# Tuning a nanobody against Pichia kudriavzevii phenylalanine-tRNA ligase

The surface this nanobody covers on phenylalanine-tRNA ligase from Pichia kudriavzevii is a short loop and the start of the following strand, a patch offering lysines and exposed backbone.

Target sequence: MYPLCLMSLDKRFISQFKENQISIFKPYSKYPGSQRDISFWLPKTEDGNLVKLHENDLMEIVRENAGDLVESVKLTDEFVHPKTGKHSQTYRINYQSMDRNITNDEVNVMNDKTREELVEKFGVQLR

Starting nanobody: QVQLVESGGGLVQAGDSLRLSCAASGLTSSDYVMGWFRQAPGREREFVASIDWGDGDTYGTDSVKGRFAISRDNAKNTMYLQMNSLKPEDTAVYYCAAASLEDDSSLWDYWGQGTQVTVSS

Predicted complex (target, then binder):
Amino acid sequence: MYPLCLMSLDKRFISQFKENQISIFKPYSKYPGSQRDISFWLPKTEDGNLVKLHENDLMEIVRENAGDLVESVKLTDEFVHPKTGKHSQTYRINYQSMDRNITNDEVNVMNDKTREELVEKFGVQLR
Amino acid sequence: QVQLVESGGGLVQAGDSLRLSCAASGLTSSDYVMGWFRQAPGREREFVASIDWGDGDTYGTDSVKGRFAISRDNAKNTMYLQMNSLKPEDTAVYYCAAASLEDDSSLWDYWGQGTQVTVSS
């Protein structure tokens, strides 16, 4: 399962194996995180194929705008609209500093830049 | 009050073309989709194609891909279905439909009366 677990047999740490977690126990920040969701429709190429966008593409954009403040980027929802055939993706971005509090205004500025760059680079339609 | 009125149906020969029109009135939002459905005798109504009224993006089933084209005229609030290379299996009543995109329901809110398309062999 996770042979490199460094925790003792303390009951609080043993329960983490029940979730089939792949990460080794990471330090937690003393400072609260902030979450933002970005949802959009993927465009189609002239040939009718979906433009491909992967989590790494979004992480690269977020890091350009937020640097080390980005803790994670995760695809949280994906569906095809039954009436329009449009393909939707929703990503959750967690912003967190190990060194300080971050403000909602800072996160909003970084998130707005990320949304603008997604449109520019990938042609997505924000929703 | 929303009204959808189809026109352009008729009797044609296999290989012919036909254009259907659907005039819409009473829709108060730009956040909607219009579409075409068809129902052959003894079969369930099936989706043919749709067009997002906000951005003009189109969607259609594989069975008609390359033969049918959906389009719109925003000034007239009218949707079209250009049907080329018609086959006898395209024989059906064709229905115009519209739905709000304000919810994610798969239900279509408004329906026209239908127009008959008959393709003879």

The binder's CDR3 surrounds target K83, with A99 and W108 against it and backbone hydrogen bonds from S105 and L107. In CDR2, D52 and D55 form salt bridges with target K86.

Nothing here is measured in a lab: both structures and outcomes come from computational prediction. Each trial is compared with the reference, meaning the best design so far.

## Trial 1: L101I+D104R+S105D

These CDR3 swaps are predicted to stabilize the complex, and the variant becomes the reference. D104 only grazes the target, whereas R104 forms a salt bridge with target D77 and lies against target F79. D105 keeps the backbone bond to target K83 and adds a salt bridge to it. Position 101 trades packing on target T84 for a backbone bond to target H81.

Elsewhere, binder D57 gains a salt bridge to target K86, binder D103 gains a backbone bond to target K83, and binder S106 loses its packing on target P82. Better charge matching is a plausible reason, though no single swap can be credited.

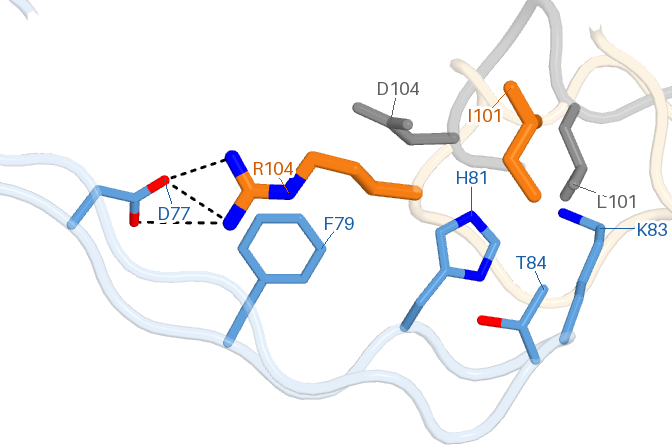
D104R and L101I near target D77, F79, H81, K83 and T84, with old side chains gray, new ones orange and target residues blue. Only one of the repeated predictions is pictured each time, with dashes for its possible hydrogen bonds; some don't hold up in repeat predictions, and the text doesn't count them.

## Trial 2: E102S+R104I

This binder is predicted to perform about like the reference, which stays. S102 loses a faint contact with target R127. I104 still rests on target F79 but cannot pair with target D77. The binder also loses the D57 salt bridge and the D103 backbone bond to target H81. The contacts don't explain why these losses cost so little.

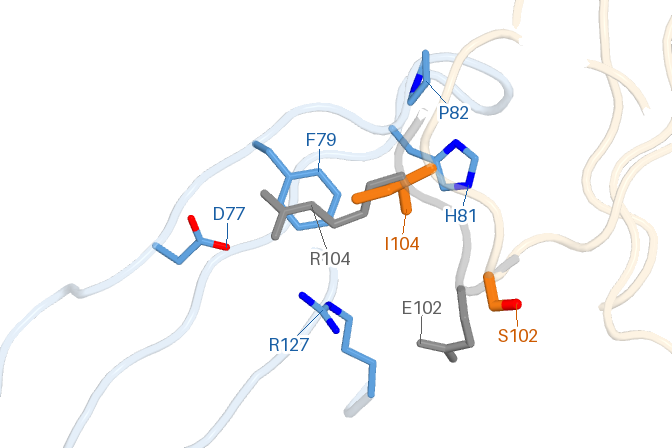
R104I and E102S near target D77, F79, H81, P82 and R127.

## Trial 3: D55F

The D55F variant is expected to associate more readily than the reference, and is carried forward. This CDR2 position gives up its salt bridge with target K86 to pack against target W41 and Q125, while binder D57 gains a hydrogen bond to that glutamine. With binder D52 and D57 already pairing with the lysine, a ring covering tryptophan is probably worth more than another carboxylate.

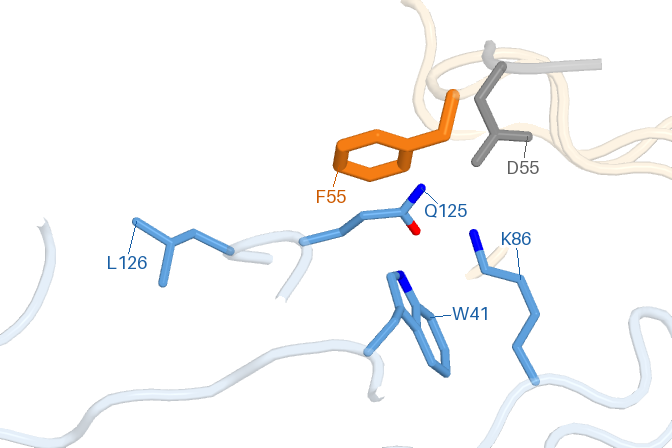
D55F beside target W41, K86, Q125 and L126.

## Trial 4: V33Y+Y59A+R104H

With these swaps, binding is likely to be far poorer. The variant cannot be placed reliably, so only the old contacts are known. V33 in CDR1 sits against target K83 and T84, where tyrosine may be too bulky. Y59A removes a ring covering target T84 and G85, and histidine at 104 is shorter than arginine and mostly neutral. Any of these could contribute.

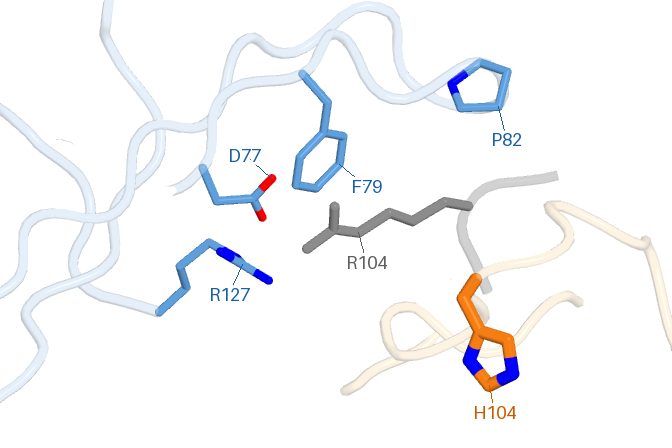
R104H, overlaid on the reference pose, near target D77, F79, P82 and R127.

## Trial 5: Y59S+L107Y

The computed change in binding for this pair is a large decrease, with no dependable pose. Serine is probably too small to replace the packing of Y59 on target T84 and G85. L107 bonds to target K83 through backbone, which a bulky ring might displace. The two effects can't be separated.

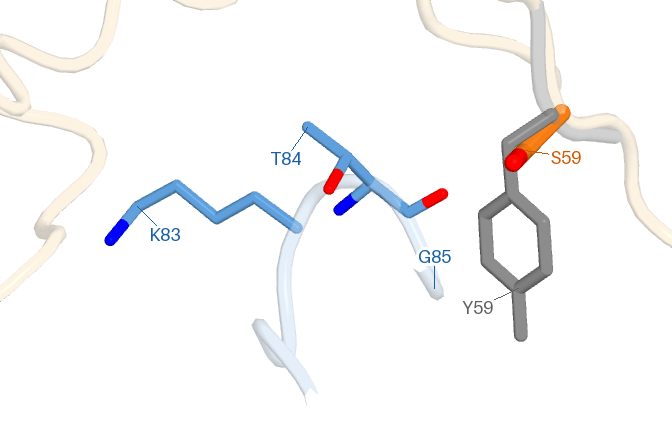
Y59S, overlaid on the reference pose, beside target K83, T84 and G85.

## Trial 6: S50E+R104Q+S106Y

This combination is predicted to destabilize the complex severely, leaving its geometry uncertain. Binder S50 hydrogen bonds to the backbone of target K83, and glutamate is longer and lacks serine's hydroxyl donor. Q104 removes the charge facing target D77, while Y106 adds bulk where serine only skims target P82 and K83. Crowding around the loop is one possible cause.

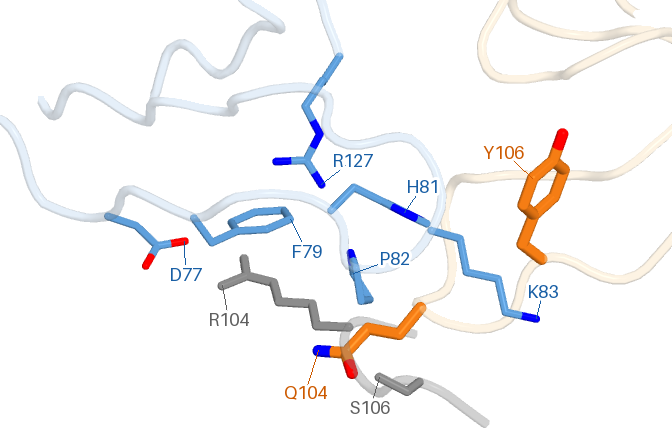
R104Q and S106Y near target D77, F79, H81, P82, K83 and R127.

## Trial 7: D57E+R104I+D105Y

The modelled binder falls far short of the reference and has no trustworthy placement. Y105 cannot form the salt bridge to target K83, I104 cannot form the one to target D77, and E57 lengthens the side chain facing target K86 and Q125. R104I is tolerated in trial 2, so suspicion leans toward the other two.

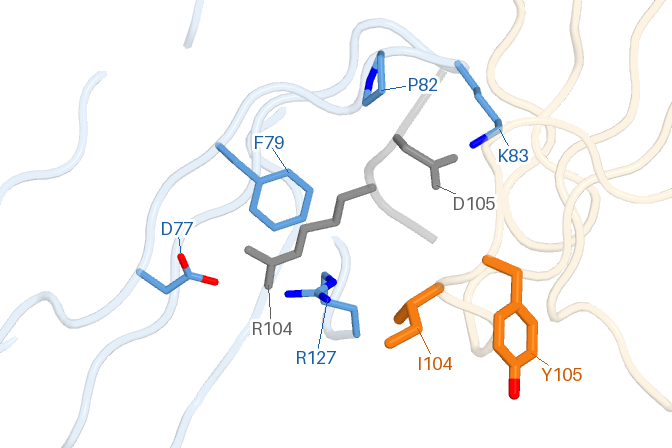
R104I and D105Y, overlaid on the reference pose, near target D77, F79, P82, K83 and R127.

## Trial 8: E102S+D103L

This variant is predicted to associate much less readily, and its contacts are uncertain. In the reference, E102 has no steady partner, while D103 makes backbone bonds to target H81 and K83. Since E102S is tolerated in trial 2, D103L is the likelier cause. Leucine has the same backbone atoms, so aspartate may matter by shaping CDR3 or complementing the nearby positive charge.

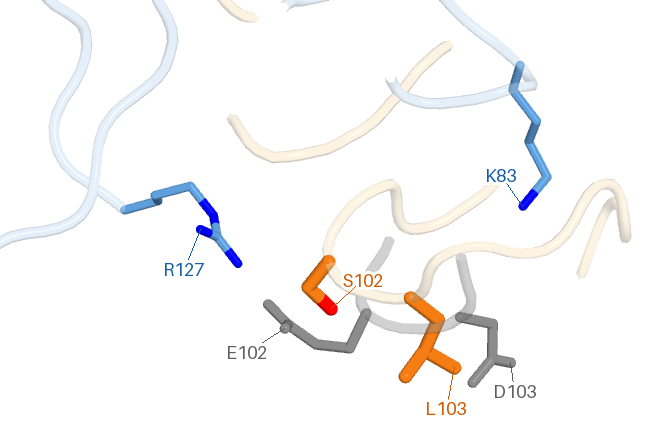
D103L and E102S near target K83 and R127.

## Trial 9: D57E

If D57E is made alone, binding is expected to be far poorer. E57 keeps both the salt bridge to target K86 and the hydrogen bond to target Q125, losing only the packing against the lysine. An extra methylene may strain the fit, but the contacts hardly explain so large a drop. This swap could also account for trial 7.

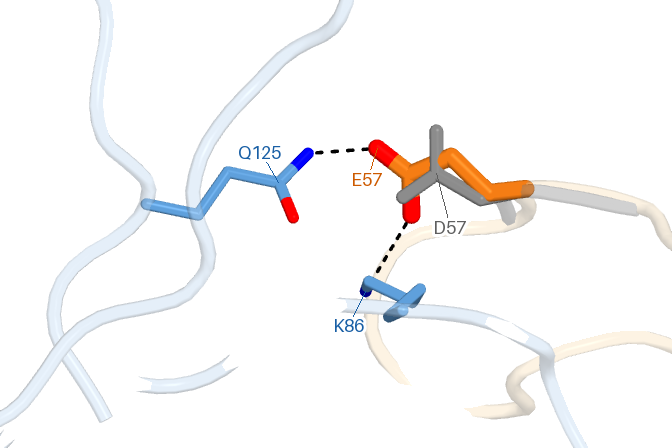
D57E beside target K86 and Q125.

## Trial 10: W108Y

Predicted binding drops sharply with W108Y, and no reliable pose emerges. In the reference, W108 lies against target K83. Tryptophan's broad face suits a lysine's hydrocarbon stem, and the smaller tyrosine may cover it poorly or support CDR3 less well.

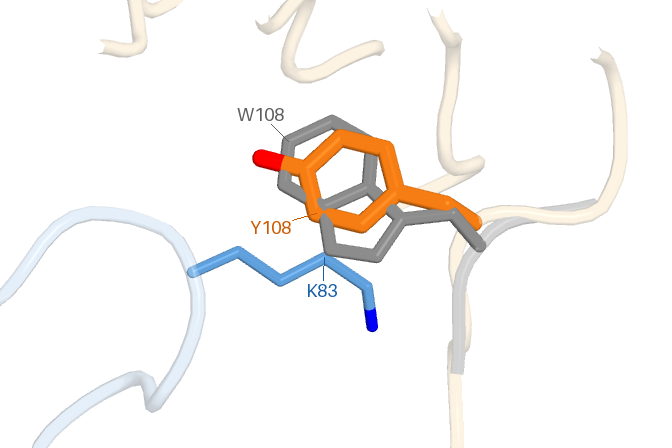
W108Y, overlaid on the reference pose, beside target K83.

## Trial 11: V33I+F55D+R104I

These swaps are computed to destabilize the complex greatly, with no convincing docked position. F55D undoes trial 3, removing the ring from target W41 and Q125, so it probably contributes. I33 also adds bulk beside target K83 and T84, and I104 lacks the charge to pair with target D77.

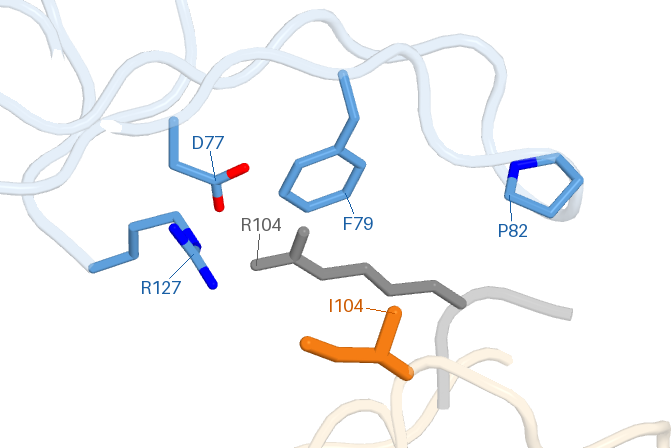
R104I, overlaid on the reference pose, near target D77, F79, P82 and R127.

## Trial 12: R104P

The R104P binder is predicted to underperform the reference by a wide margin, and its pose is unresolved. Arginine's pairing with target D77 is no longer possible, but that is also true of isoleucine in trial 2. More likely, proline's restricted backbone distorts CDR3, where neighbors D103 and D105 make backbone bonds to the target.

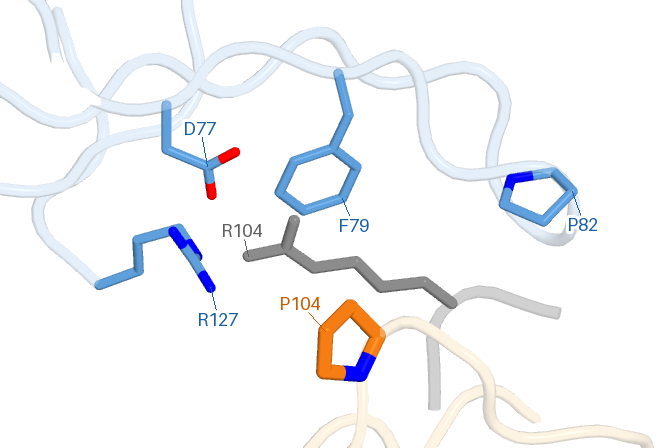
R104P, overlaid on the reference pose, near target D77, F79, P82 and R127.

## Trial 13: D52N

The D52N variant is expected to associate far less readily, and cannot be positioned with confidence. Asparagine keeps roughly the shape of aspartate but drops the charge that pairs with target K86. That suggests this CDR2 salt bridge matters, unlike the dispensable one at binder position 55.

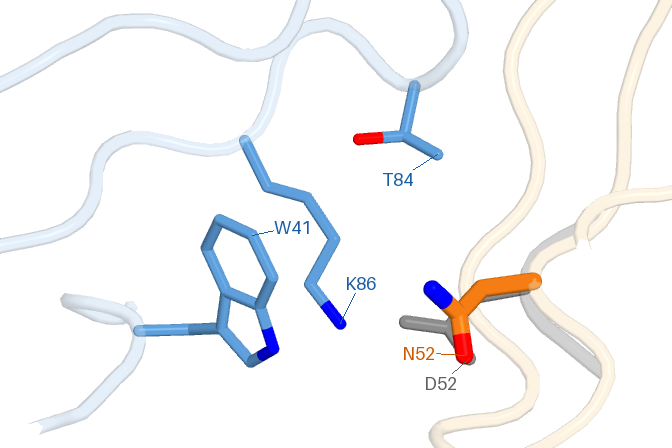
D52N, overlaid on the reference pose, near target W41, T84 and K86.

## Trial 14: Y59Q+L107E

With this pair, binding is predicted to be better, and both swaps join the reference. Q59 still touches target T84, gives up packing on target G85, and adds a hydrogen bond to the backbone of target K83. E107 keeps the backbone bond to that lysine. The new hydrogen bond may help, as may extra negative charge near the lysine, although E107 shows no salt bridge. Neither swap is tested alone.

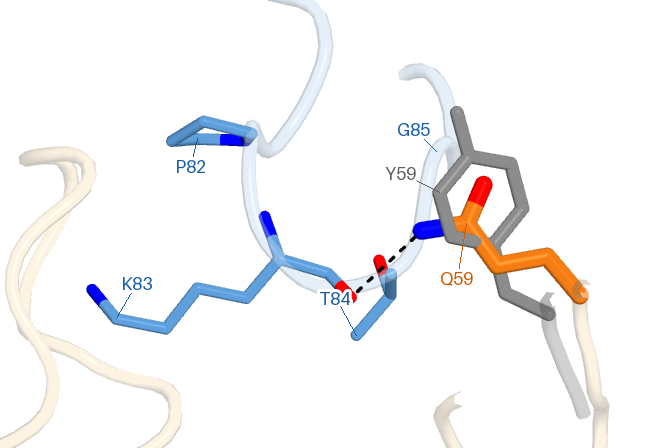
Y59Q beside target P82, K83, T84 and G85.

## Trial 15: F55V+R104M

The computed effect on binding is a large decrease, so the reference stays. V55 loses the packing on target W41 and only brushes target K86 and Q125. M104 rests on target F79 and H81 without a salt bridge. Binder Q59 and I101 gain contacts with target T84, but binder D57 loses its bond to target Q125, and binder D103 its bond to target H81. Given trials 2 and 3, the missing ring is the stronger suspect.

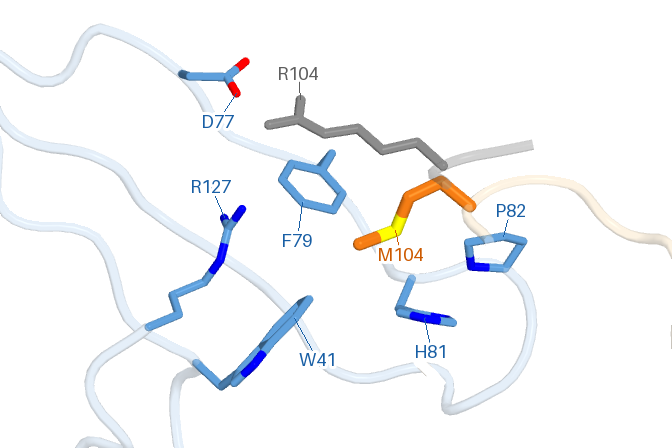
R104M with target W41, D77, F79, H81, P82 and R127.

## The resulting design

The best design comes from trial 14 and carries D55F+Y59Q+L101I+D104R+S105D+L107E. It is predicted to bind far better than the start, with a confidently modelled interface in which binder E102 also pairs with target R127.

Final nanobody: QVQLVESGGGLVQAGDSLRLSCAASGLTSSDYVMGWFRQAPGREREFVASIDWGFGDTQGTDSVKGRFAISRDNAKNTMYLQMNSLKPEDTAVYYCAAASIEDRDSEWDYWGQGTQVTVSS

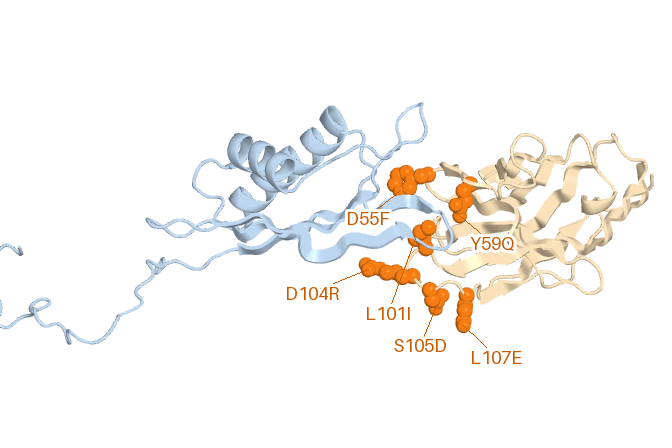
The whole final complex, with the target pale blue, the binder pale orange and side chains that differ from the start as orange spheres.

## What this target wants

The predictions favor a binder built around target K83 and K86. For the first lysine, that means tryptophan at binder position 108 and an acidic CDR3 with backbone bonds from 103, 105 and 107. For the second, it means aspartates at binder positions 52 and 57, where even D52N and D57E fare badly.

Around that core, they favor phenylalanine at binder 55 against target W41, and glutamine at 59 together with glutamate at 107. Binder 104 suits a side chain that covers target F79. Arginine also reaches target D77, though that salt bridge appears optional in one background.

The predictions argue against proline at 104, a smaller ring at 108 and losing the ring at 55. Larger residues at binder 33, 50 and 106, and leucine at 103, also look risky, but that evidence comes only from combined swaps.